The target is a bacterial RNA-binding S4 domain protein: MTTESQTLTLLPGEEFIELYKVLKVQSMTSGGGEAKMVISEGLVTVDGEVETRKRKKVIAGQVVSYNGESVTIVAE

The starting antibody Fv, with heavy (H:) and light (L:) chains each numbered sequentially, is: VH: QVQLVQSGAEVKKPGASVKVSCKASGYTFHYDFLHWVRQAPGQGLEWMGYINLLRNVIKYNEKFRGKATMTSDTSASTAYMELSSLRSDDTAVYYCARASIYSMYIDYWGQGTTVTVSS VL: DIVMTQSPSTLSASVGDRVTITCKASQDVDDELAWYQQKPGKAPKLLISDATSLQSGVPSRFSGSGSGTEFTLTISSLQPDDFATYFCQQFENAPWTFGQGTKLEIK

This is the structural model for those sequences.
Amino acid sequence: MTTESQTLTLLPGEEFIELYKVLKVQSMTSGGGEAKMVISEGLVTVDGEVETRKRKKVIAGQVVSYNGESVTIVAE
Amino acid sequence: QVQLVQSGAEVKKPGASVKVSCKASGYTFHYDFLHWVRQAPGQGLEWMGYINLLRNVIKYNEKFRGKATMTSDTSASTAYMELSSLRSDDTAVYYCARASIYSMYIDYWGQGTTVTVSS
Amino acid sequence: DIVMTQSPSTLSASVGDRVTITCKASQDVDDELAWYQQKPGKAPKLLISDATSLQSGVPSRFSGSGSGTEFTLTISSLQPDDFATYFCQQFENAPWTFGQGTKLEIK
């Protein structure tokens, strides 16, 4: 299955976004509660590695993947 | 400045449908959640759903699935909500509202569209 | 669904009073909570985002506090313009839900 890649730009002055908020902002889950659950269940990767910390600080250049979709975080 | 201008009031008979529009201006962004919220007379606010305009993903409050249909026309910076099979208890003010996908909270509201359903 | 319960439902107060309105969530909503002001015939207006962040252009007499399941909106010295209905709203999980509202009336 081909994964389509998206980008998410950090807000001006922000150096990171918390992992669960990436899923929420991209509507990859129904909300923050589901996002936290799928992260803790080991279903989400950051730069290809499983991440279970729901508030992991994701910085520019990192790639978040879940359920066949990927999002690259980019700097403003 | 961001403005959301909604279509005018509607009076409908039971069984009819209505389509409410919400035109955004000030900034044309692909980076919005466009929400719909209703307020029945004398009642509180009830979230109906949103369109994530970046992803073209629609999330409905399950209560309104099948009742409400949300669409958008990004070239016209306009969102729509159609209500079908109207009943008297669909009488309410319907608001469109914007959230930046980055902040996620609703920060701007349209003026509201009153839909009255009466026989 | 996360139920948002406000108290009191109606509050009578005088200009210059300090008032507090509370909002209780049935589940943990972290800091994903907003406060809105609504005047009759008007759309709601955002006051506070992320439980404590004052929106640009909102007077500093408004403040928000709390996290998790309990939140408070405080108006430190009421002005005539503050008589309105206030709603809290969680944006942690869909369906997004509002409190039932608190009507702040002139005494």
């Amino acid at each position: 299955m081909t994964t389509e890649s998206q980008t998410l730009t950090l807000l001006p002055g922000e150096e990171f976004i918390e992992l669960y908020k990436v899923l929420k902002v991209q509507s990859m889950t129904s909300g923050g509660g589901e996002a936290k659950m799928v992260i803790s269940e080991g279903l989400v990767t950051v730069d290809g590695e499983v991440e279970t910390r729901k508030r992991k600080k994701v910085i520019a250049g990192q790639v978040v993947s879940y359920n066949g979709e990927s999002v690259t975080i980019v700097a403003e | 400045q961001v403005q959301l201008v909604q279509s005018g009031a509607e009076v409908k008979k039971p069984g009819a449908s209505v389509k409410v529009s919400c035109k955004a201006s000030g900034y044309t962004f692909h980076y919005d959640f466009l929400h719909w919220v209703r307020q029945a007379p004398g009642q509180g606010l009830e979230w109906m759903g949103y369109i994530n305009l970046l992803r073209n993903v629609i999330k409905y409050n399950e209560k309104f699935r099948g009742k409400a249909t949300m669409t958008s026309d990004t070239s016209a910076s306009t969102a729509y909500m159609e209500l079908s099979s109207l009943r008297s208890d669909d009488t309410a003010v319907y608001y469109c509202a914007r959230a930046s996908i980055y902040s996620m909270y609703i920060d701007y509201w349209g003026q509201g569209t009153t839909v009255t359903v009466s026989s | 669904d996360i139920v948002m319960t406000q108290s009191p439902s109606t509050l009578s107060a005088s200009v210059g009073d300090r008032v507090t309105i509370t909002c209780k969530a049935s589940q943990d909503v972290d800091d994903e909570l907003a406060w809105y002001q609504q005047k009759p015939g008007k759309a709601p207006k955002l006051l506070i985002s992320d439980a404590t962040s004052l929106q640009s252009g909102v007077p500093s007499r408004f403040s928000g506090s709390g996290s998790g399941t309990e939140f408070t909106l405080t108006i430190s010295s009421l002005q005539p313009d503050d008589f309105a209905t206030y709603f809290c709203q969680q944006f942690e999980n869909a369906p997004w839900t509002f409190g039932q509202g608190t009507k702040l009336e002139i005494k």

All structures and binding changes here are computational predictions, and none has been checked by measurement.

Does the mutant with H:alanine 99 to glutamate and L:alanine 94 to isoleucine outperform the starting design?

Yes, it is predicted to bind better and becomes the incumbent, the design that further replacements build on. H:Ala99 has no steady contact, whereas H:Glu99 forms a salt bridge with target Lys24. L:Ile94 rests against target Ser30, which alanine only grazes. Either gain could help, and nearby contacts also rearrange.

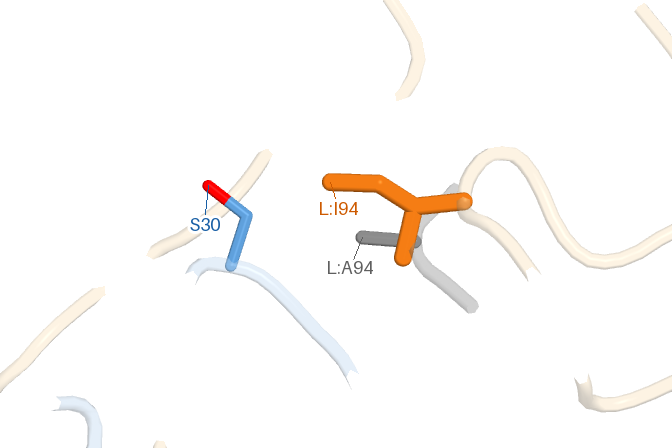
L:alanine 94 to isoleucine is shown beside target Ser30, with the old side chain gray, the new one orange and the target blue. These views use one predicted model apiece and draw its polar contacts as dashes; the text goes by what most predictions agree on, which may be fewer bonds.

How do H:histidine 30 to threonine and H:isoleucine 101 to leucine affect the thermodynamic favourability of binding?

It is predicted to rise, and both are kept. Neither residue at H:30 makes steady contact. H:Leu101 retains isoleucine's contact with target Val25 and also reaches Leu11, so better hydrophobic packing is a plausible, though unisolated, cause.

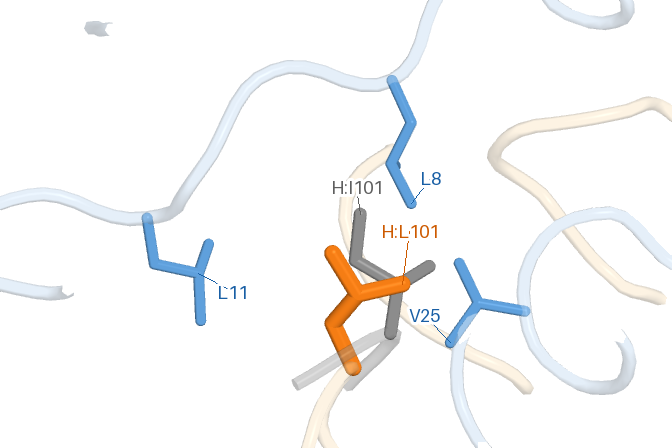
H:isoleucine 101 to leucine appears with target Leu8, Leu11 and Val25.

True or false: H:tyrosine 102 to phenylalanine with L:glutamate 32 to phenylalanine makes a weaker binder.

True, predicted binding is far weaker, and the incumbent stays. In the incumbent, H:Tyr102 lies against target Leu11, Glu14 and Ile17, while L:Glu32 hydrogen-bonds to target Tyr20 and pairs with Lys36. The mutant cannot be placed reliably, so its contacts offer no explanation.

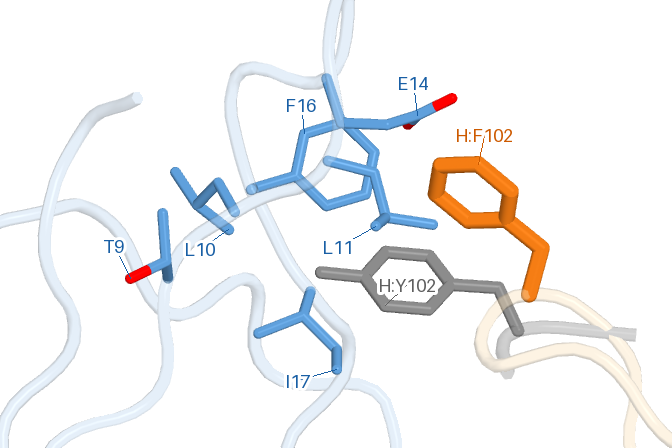
H:tyrosine 102 to phenylalanine appears with target Leu11, Glu14 and Ile17.

Does combining H:tyrosine 31 to asparagine with L:glutamate 32 to phenylalanine beat the incumbent?

No, it is predicted to fall far short and is dropped. It removes the H:Tyr31 ring that touches target Leu11, and again the modelled complex is uncertain. Suspicion falls on L:Phe32, shared with the previous mutant.

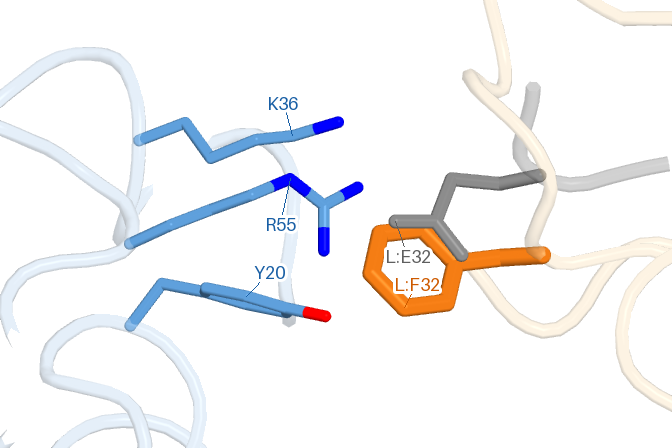
L:glutamate 32 to phenylalanine appears with target Tyr20, Lys36 and Arg55.

What happens to the favourability of binding with H:tyrosine 102 to phenylalanine and H:methionine 104 to glycine?

It drops sharply in the prediction, so neither is kept. H:Phe102 fits against target Leu8, Leu11, Ile17 and Val25. H:Met104 lies along target Tyr20, Lys21 and Lys24, but glycine offers only a backbone hydrogen bond to Lys24. That lost packing seems the likelier cost.

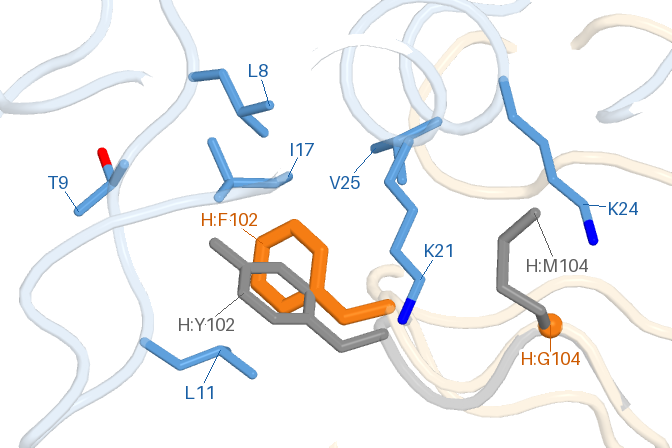
H:tyrosine 102 to phenylalanine and H:methionine 104 to glycine appear with target Leu11, Lys21 and Lys24.

True or false: H:tyrosine 31 to asparagine, H:arginine 55 to lysine and H:tyrosine 102 to phenylalanine together weaken binding.

False, predicted binding strengthens, and all three carry forward. H:Asn31 gives up target Leu11, while H:Lys55 stays on target Gln26 and adds a hydrogen bond to Gln6. Lacking tyrosine's hydroxyl, H:Phe102 trades target Glu14 for Leu8 and Val25, which plausibly suits this greasy patch. No single replacement can claim the gain.

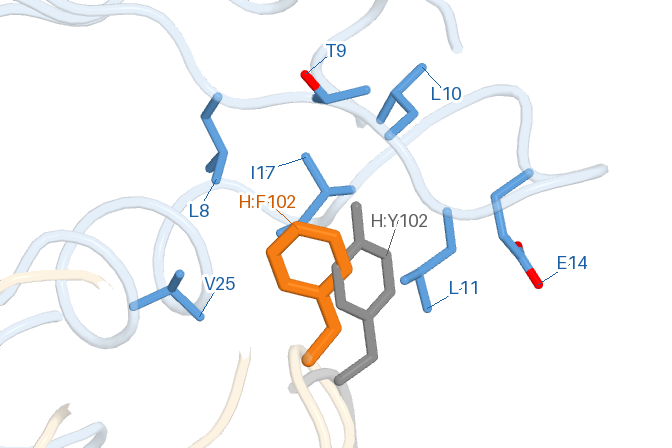
H:tyrosine 102 to phenylalanine appears with target Leu8, Leu11, Ile17 and Val25.

Does the mutant with H:methionine 104 to aspartate and L:glutamate 32 to phenylalanine outperform the incumbent?

No, its computed binding is far worse, and it is discarded. H:Asp104 forms salt bridges with target Lys24 and Lys36, but L:Phe32 forfeits glutamate's bridges to Lys36 and Arg55. The binder also shifts, breaking the hydrogen bonds from H:Asn52 to target Val25 and Ser27. The new charge pairs apparently cannot compensate.

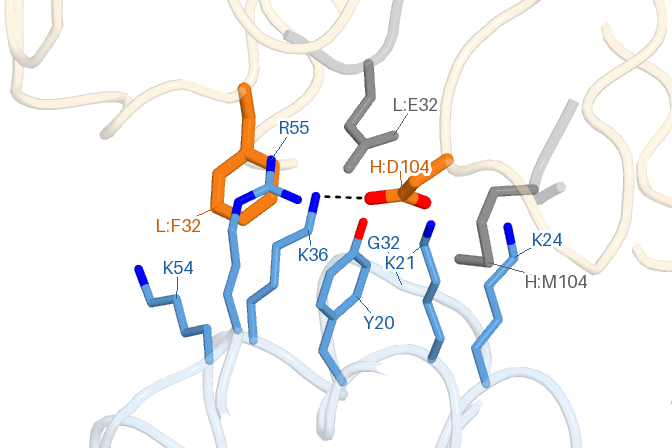
H:methionine 104 to aspartate and L:glutamate 32 to phenylalanine appear with target Tyr20, Lys24 and Lys36.

How does the favourability of binding respond to H:isoleucine 58 to valine and H:methionine 104 to aspartate?

It is predicted to fall steeply, and the incumbent stands. H:58 makes no steady contact either way. H:Asp104 bonds to target Tyr20 and Lys24 but loses Lys21, and H:Phe102 loses target Leu8 and Val25. Methionine's long nonpolar side chain seems to matter more here than a complementary charge.

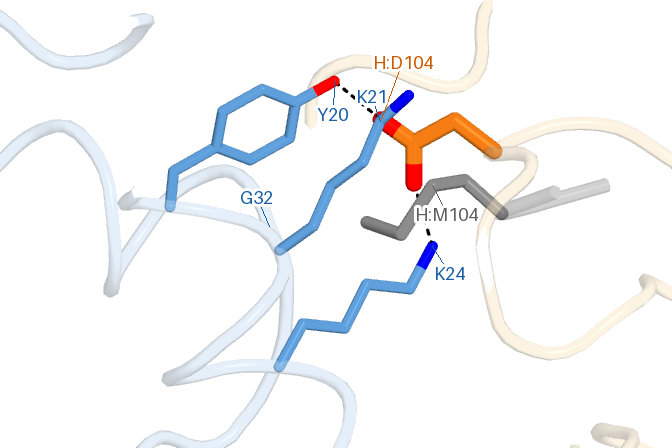
H:methionine 104 to aspartate appears with target Tyr20, Lys21 and Lys24.

True or false: H:serine 100 to alanine with L:glutamate 32 to phenylalanine weakens binding.

True, by a large predicted margin, and both are dropped. Neither residue at H:100 holds the target. L:Phe32 leans on target Tyr20 and Lys36 without glutamate's hydrogen bond or salt bridges. Its poor showing with different partners suggests that a bulky nonpolar ring ill suits this charged patch.

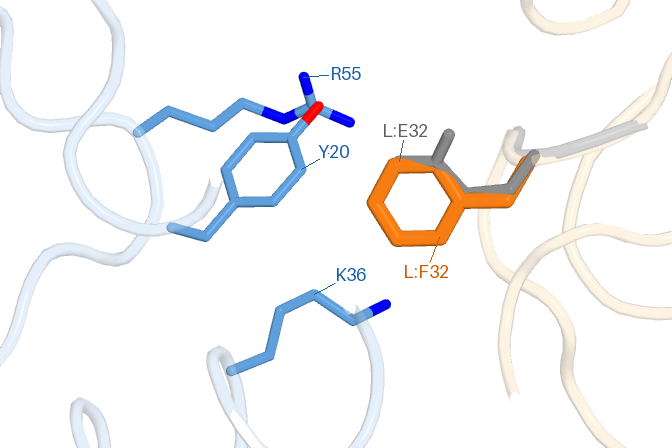
L:glutamate 32 to phenylalanine is drawn beside target Tyr20, Lys36 and Arg55.

Does pairing H:aspartate 32 to serine with L:glutamate 32 to serine beat the incumbent?

Yes, it is predicted to bind better and takes over. H:32 has no steady contact before or after. L:Ser32 exchanges glutamate's bonds to target Tyr20, Lys36 and Arg55 for a hydrogen bond to Lys36. These contacts do not explain the gain, but the result suggests that lost charge alone is not phenylalanine's problem.

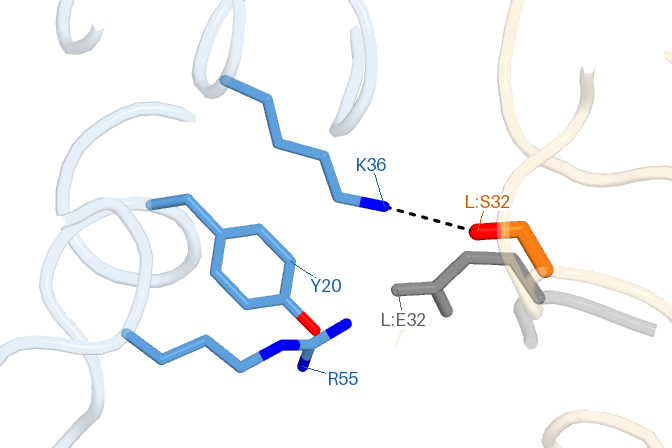
L:glutamate 32 to serine appears with target Tyr20, Lys36 and Arg55.

How is the favourability of binding affected by H:leucine 101 to phenylalanine and L:asparagine 93 to glutamate?

It goes down in the model, and neither is kept. H:Phe101 still meets target Val25, but neighbouring H:Phe102 loses Leu8 and Val25, perhaps through crowding. L:Glu93 also gives up asparagine's faint contact with target Gly33 and Glu34.

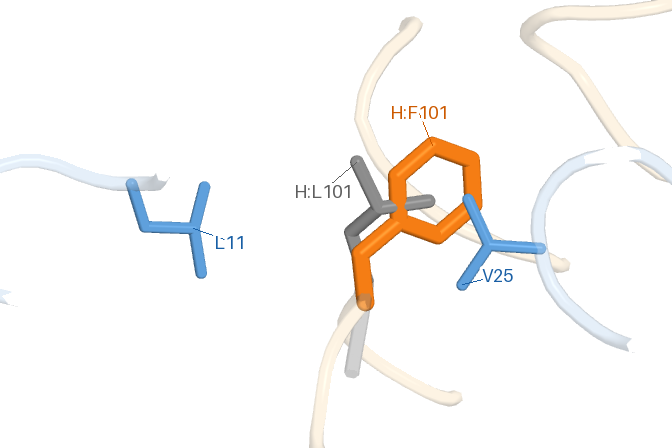
H:leucine 101 to phenylalanine appears with target Leu11 and Val25.

True or false: H:leucine 101 to aspartate with L:serine 32 to arginine makes a weaker binder.

True, predicted binding weakens, and the incumbent remains. H:Asp101 leaves target Val25 and puts a charge against nonpolar Leu11. L:Arg32 hydrogen-bonds to target Tyr20 but sits near the likewise positive Lys36 and Arg55. Either mismatch could be responsible.

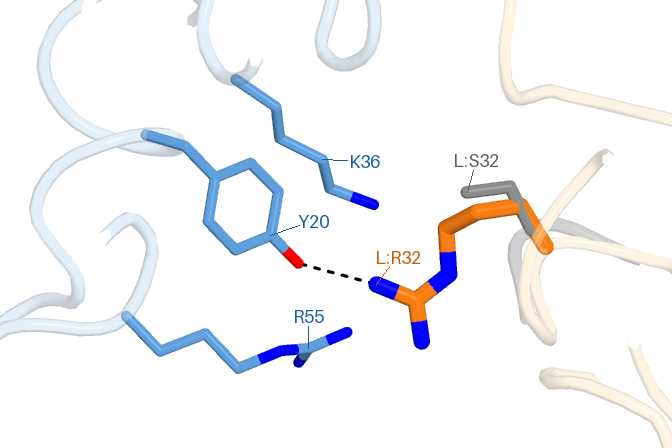
L:serine 32 to arginine appears with target Tyr20, Lys36 and Arg55.

Does the mutant with H:asparagine 52 to methionine and L:aspartate 30 to arginine outperform the incumbent?

No, it is predicted to do far worse and is set aside. No dependable structure emerges, so only the old contacts offer clues. Methionine cannot reproduce the hydrogen bonds from H:Asn52 to target Ser27 and the Val25 backbone. Arginine reverses the charge that pairs L:Asp30 with target Lys36, Lys54 and Arg55.

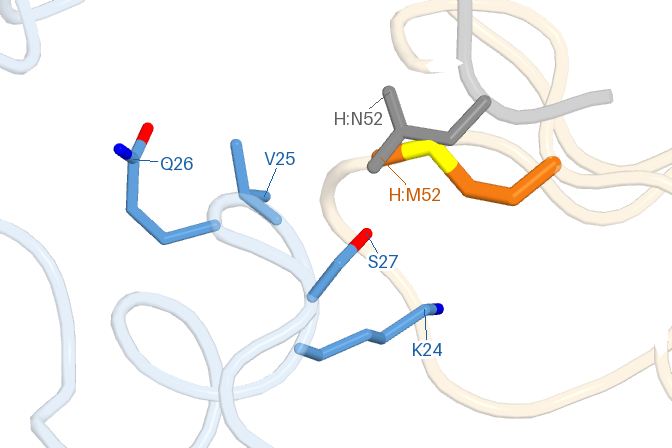
H:asparagine 52 to methionine appears with target Val25, Gln26 and Ser27.

How do H:valine 57 to serine, H:leucine 101 to methionine and L:glutamate 92 to tyrosine affect the favourability of binding?

It is computed to fall greatly, and none is kept. H:Ser57 only brushes target Ser27, where valine sits snugly. L:Tyr92 keeps the backbone hydrogen bond to target Gly33 but loses the salt bridge to Lys36. These losses may outweigh the added reach of H:Met101 to target Leu8 and Leu11.

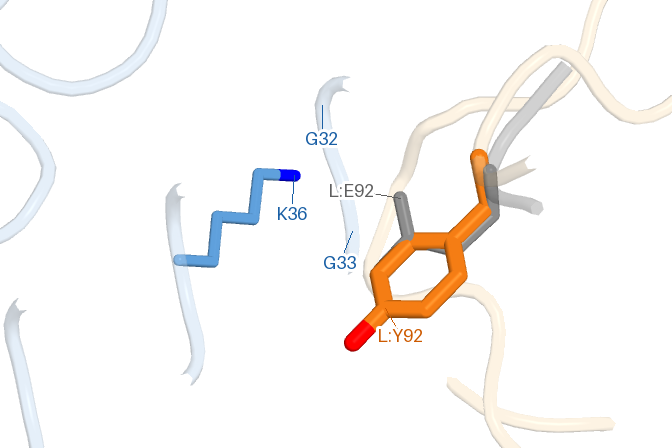
L:glutamate 92 to tyrosine appears with target Gly32, Gly33 and Lys36.

True or false: H:glutamate 99 to arginine with L:glutamate 92 to leucine weakens binding.

True, binding is expected to be much weaker, and the incumbent holds. The mutant's position on the target is uncertain. A likely cause is removing the acids that pair with target Lys24 and Lys36, while adding a positive charge that could repel Lys24.

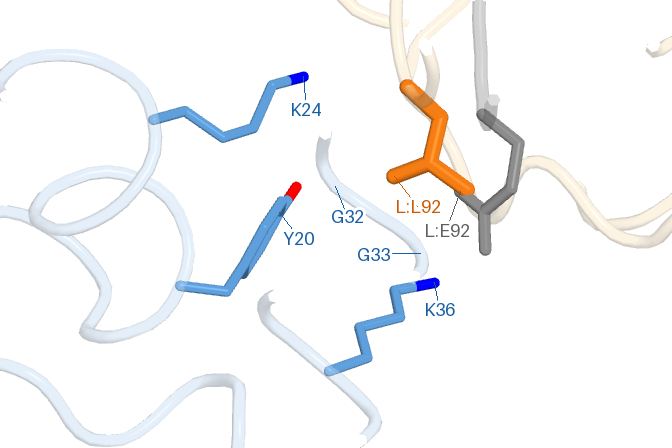
L:glutamate 92 to leucine appears with target Lys24, Gly33 and Lys36.

Do H:lysine 55 to arginine, H:methionine 104 to glycine and L:serine 32 to glutamine together beat the incumbent?

No, the mutant is predicted to underperform and is dropped. H:Arg55 keeps lysine's contacts with target Gln6 and Gln26. H:Gly104 scarcely reaches target Lys24, and L:Gln32 loses serine's hydrogen bond to target Lys36, making these two the likelier causes.

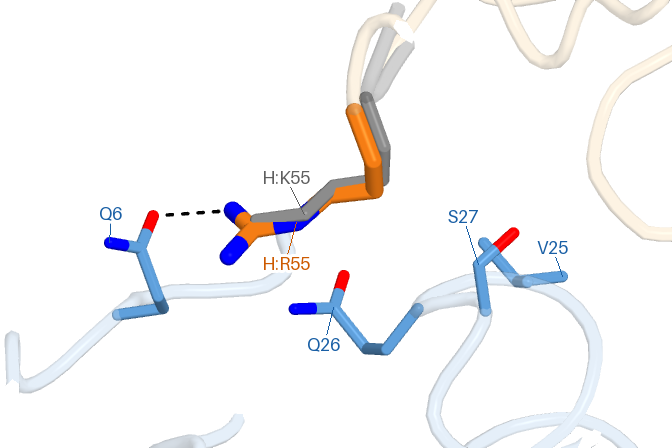
H:lysine 55 to arginine appears with target Gln6, Gln26 and Ser27.

Which design comes out best overall?

It is the incumbent that combines H:Thr30, H:Asn31, H:Ser32, H:Lys55, H:Glu99, H:Leu101, H:Phe102, L:Ser32 and L:Ile94. Its interface is confidently modelled, and it is predicted to bind far better than the start: VH: QVQLVQSGAEVKKPGASVKVSCKASGYTFTNSFLHWVRQAPGQGLEWMGYINLLKNVIKYNEKFRGKATMTSDTSASTAYMELSSLRSDDTAVYYCARESLFSMYIDYWGQGTTVTVSS VL: DIVMTQSPSTLSASVGDRVTITCKASQDVDDSLAWYQQKPGKAPKLLISDATSLQSGVPSRFSGSGSGTEFTLTISSLQPDDFATYFCQQFENIPWTFGQGTKLEIK

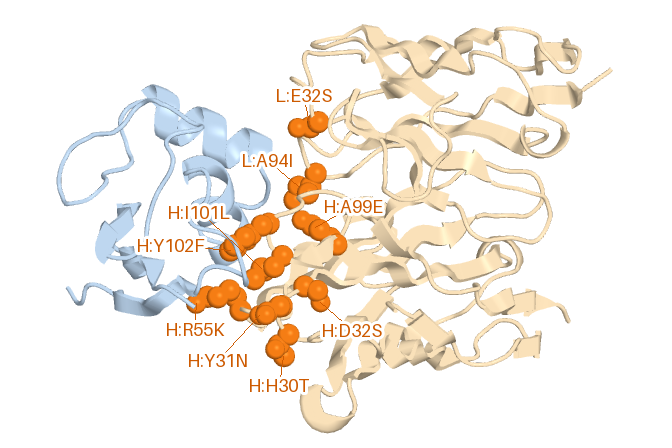
The whole complex shows the target in pale blue, the binder in pale orange and side chains that differ from the start as orange spheres.

What does this target want from a binder?

The predictions favor acids facing its positive residues: H:Glu99 at target Lys24, L:Glu92 at Lys36, and L:Asp30 among Lys36, Lys54 and Arg55. They favor nonpolar packing from H:Leu101 and H:Phe102 around target Val25, H:Met104 along Tyr20, Lys21 and Lys24, and L:Ile94 on Ser30. Compact polar groups appear to suit H:52 and L:32.

They disfavor reversing those acids, replacing H:Met104 with glycine or aspartate, a ring or acid at H:101, and phenylalanine or arginine at L:32. Because replacements come in groups, each single-position preference remains an inference.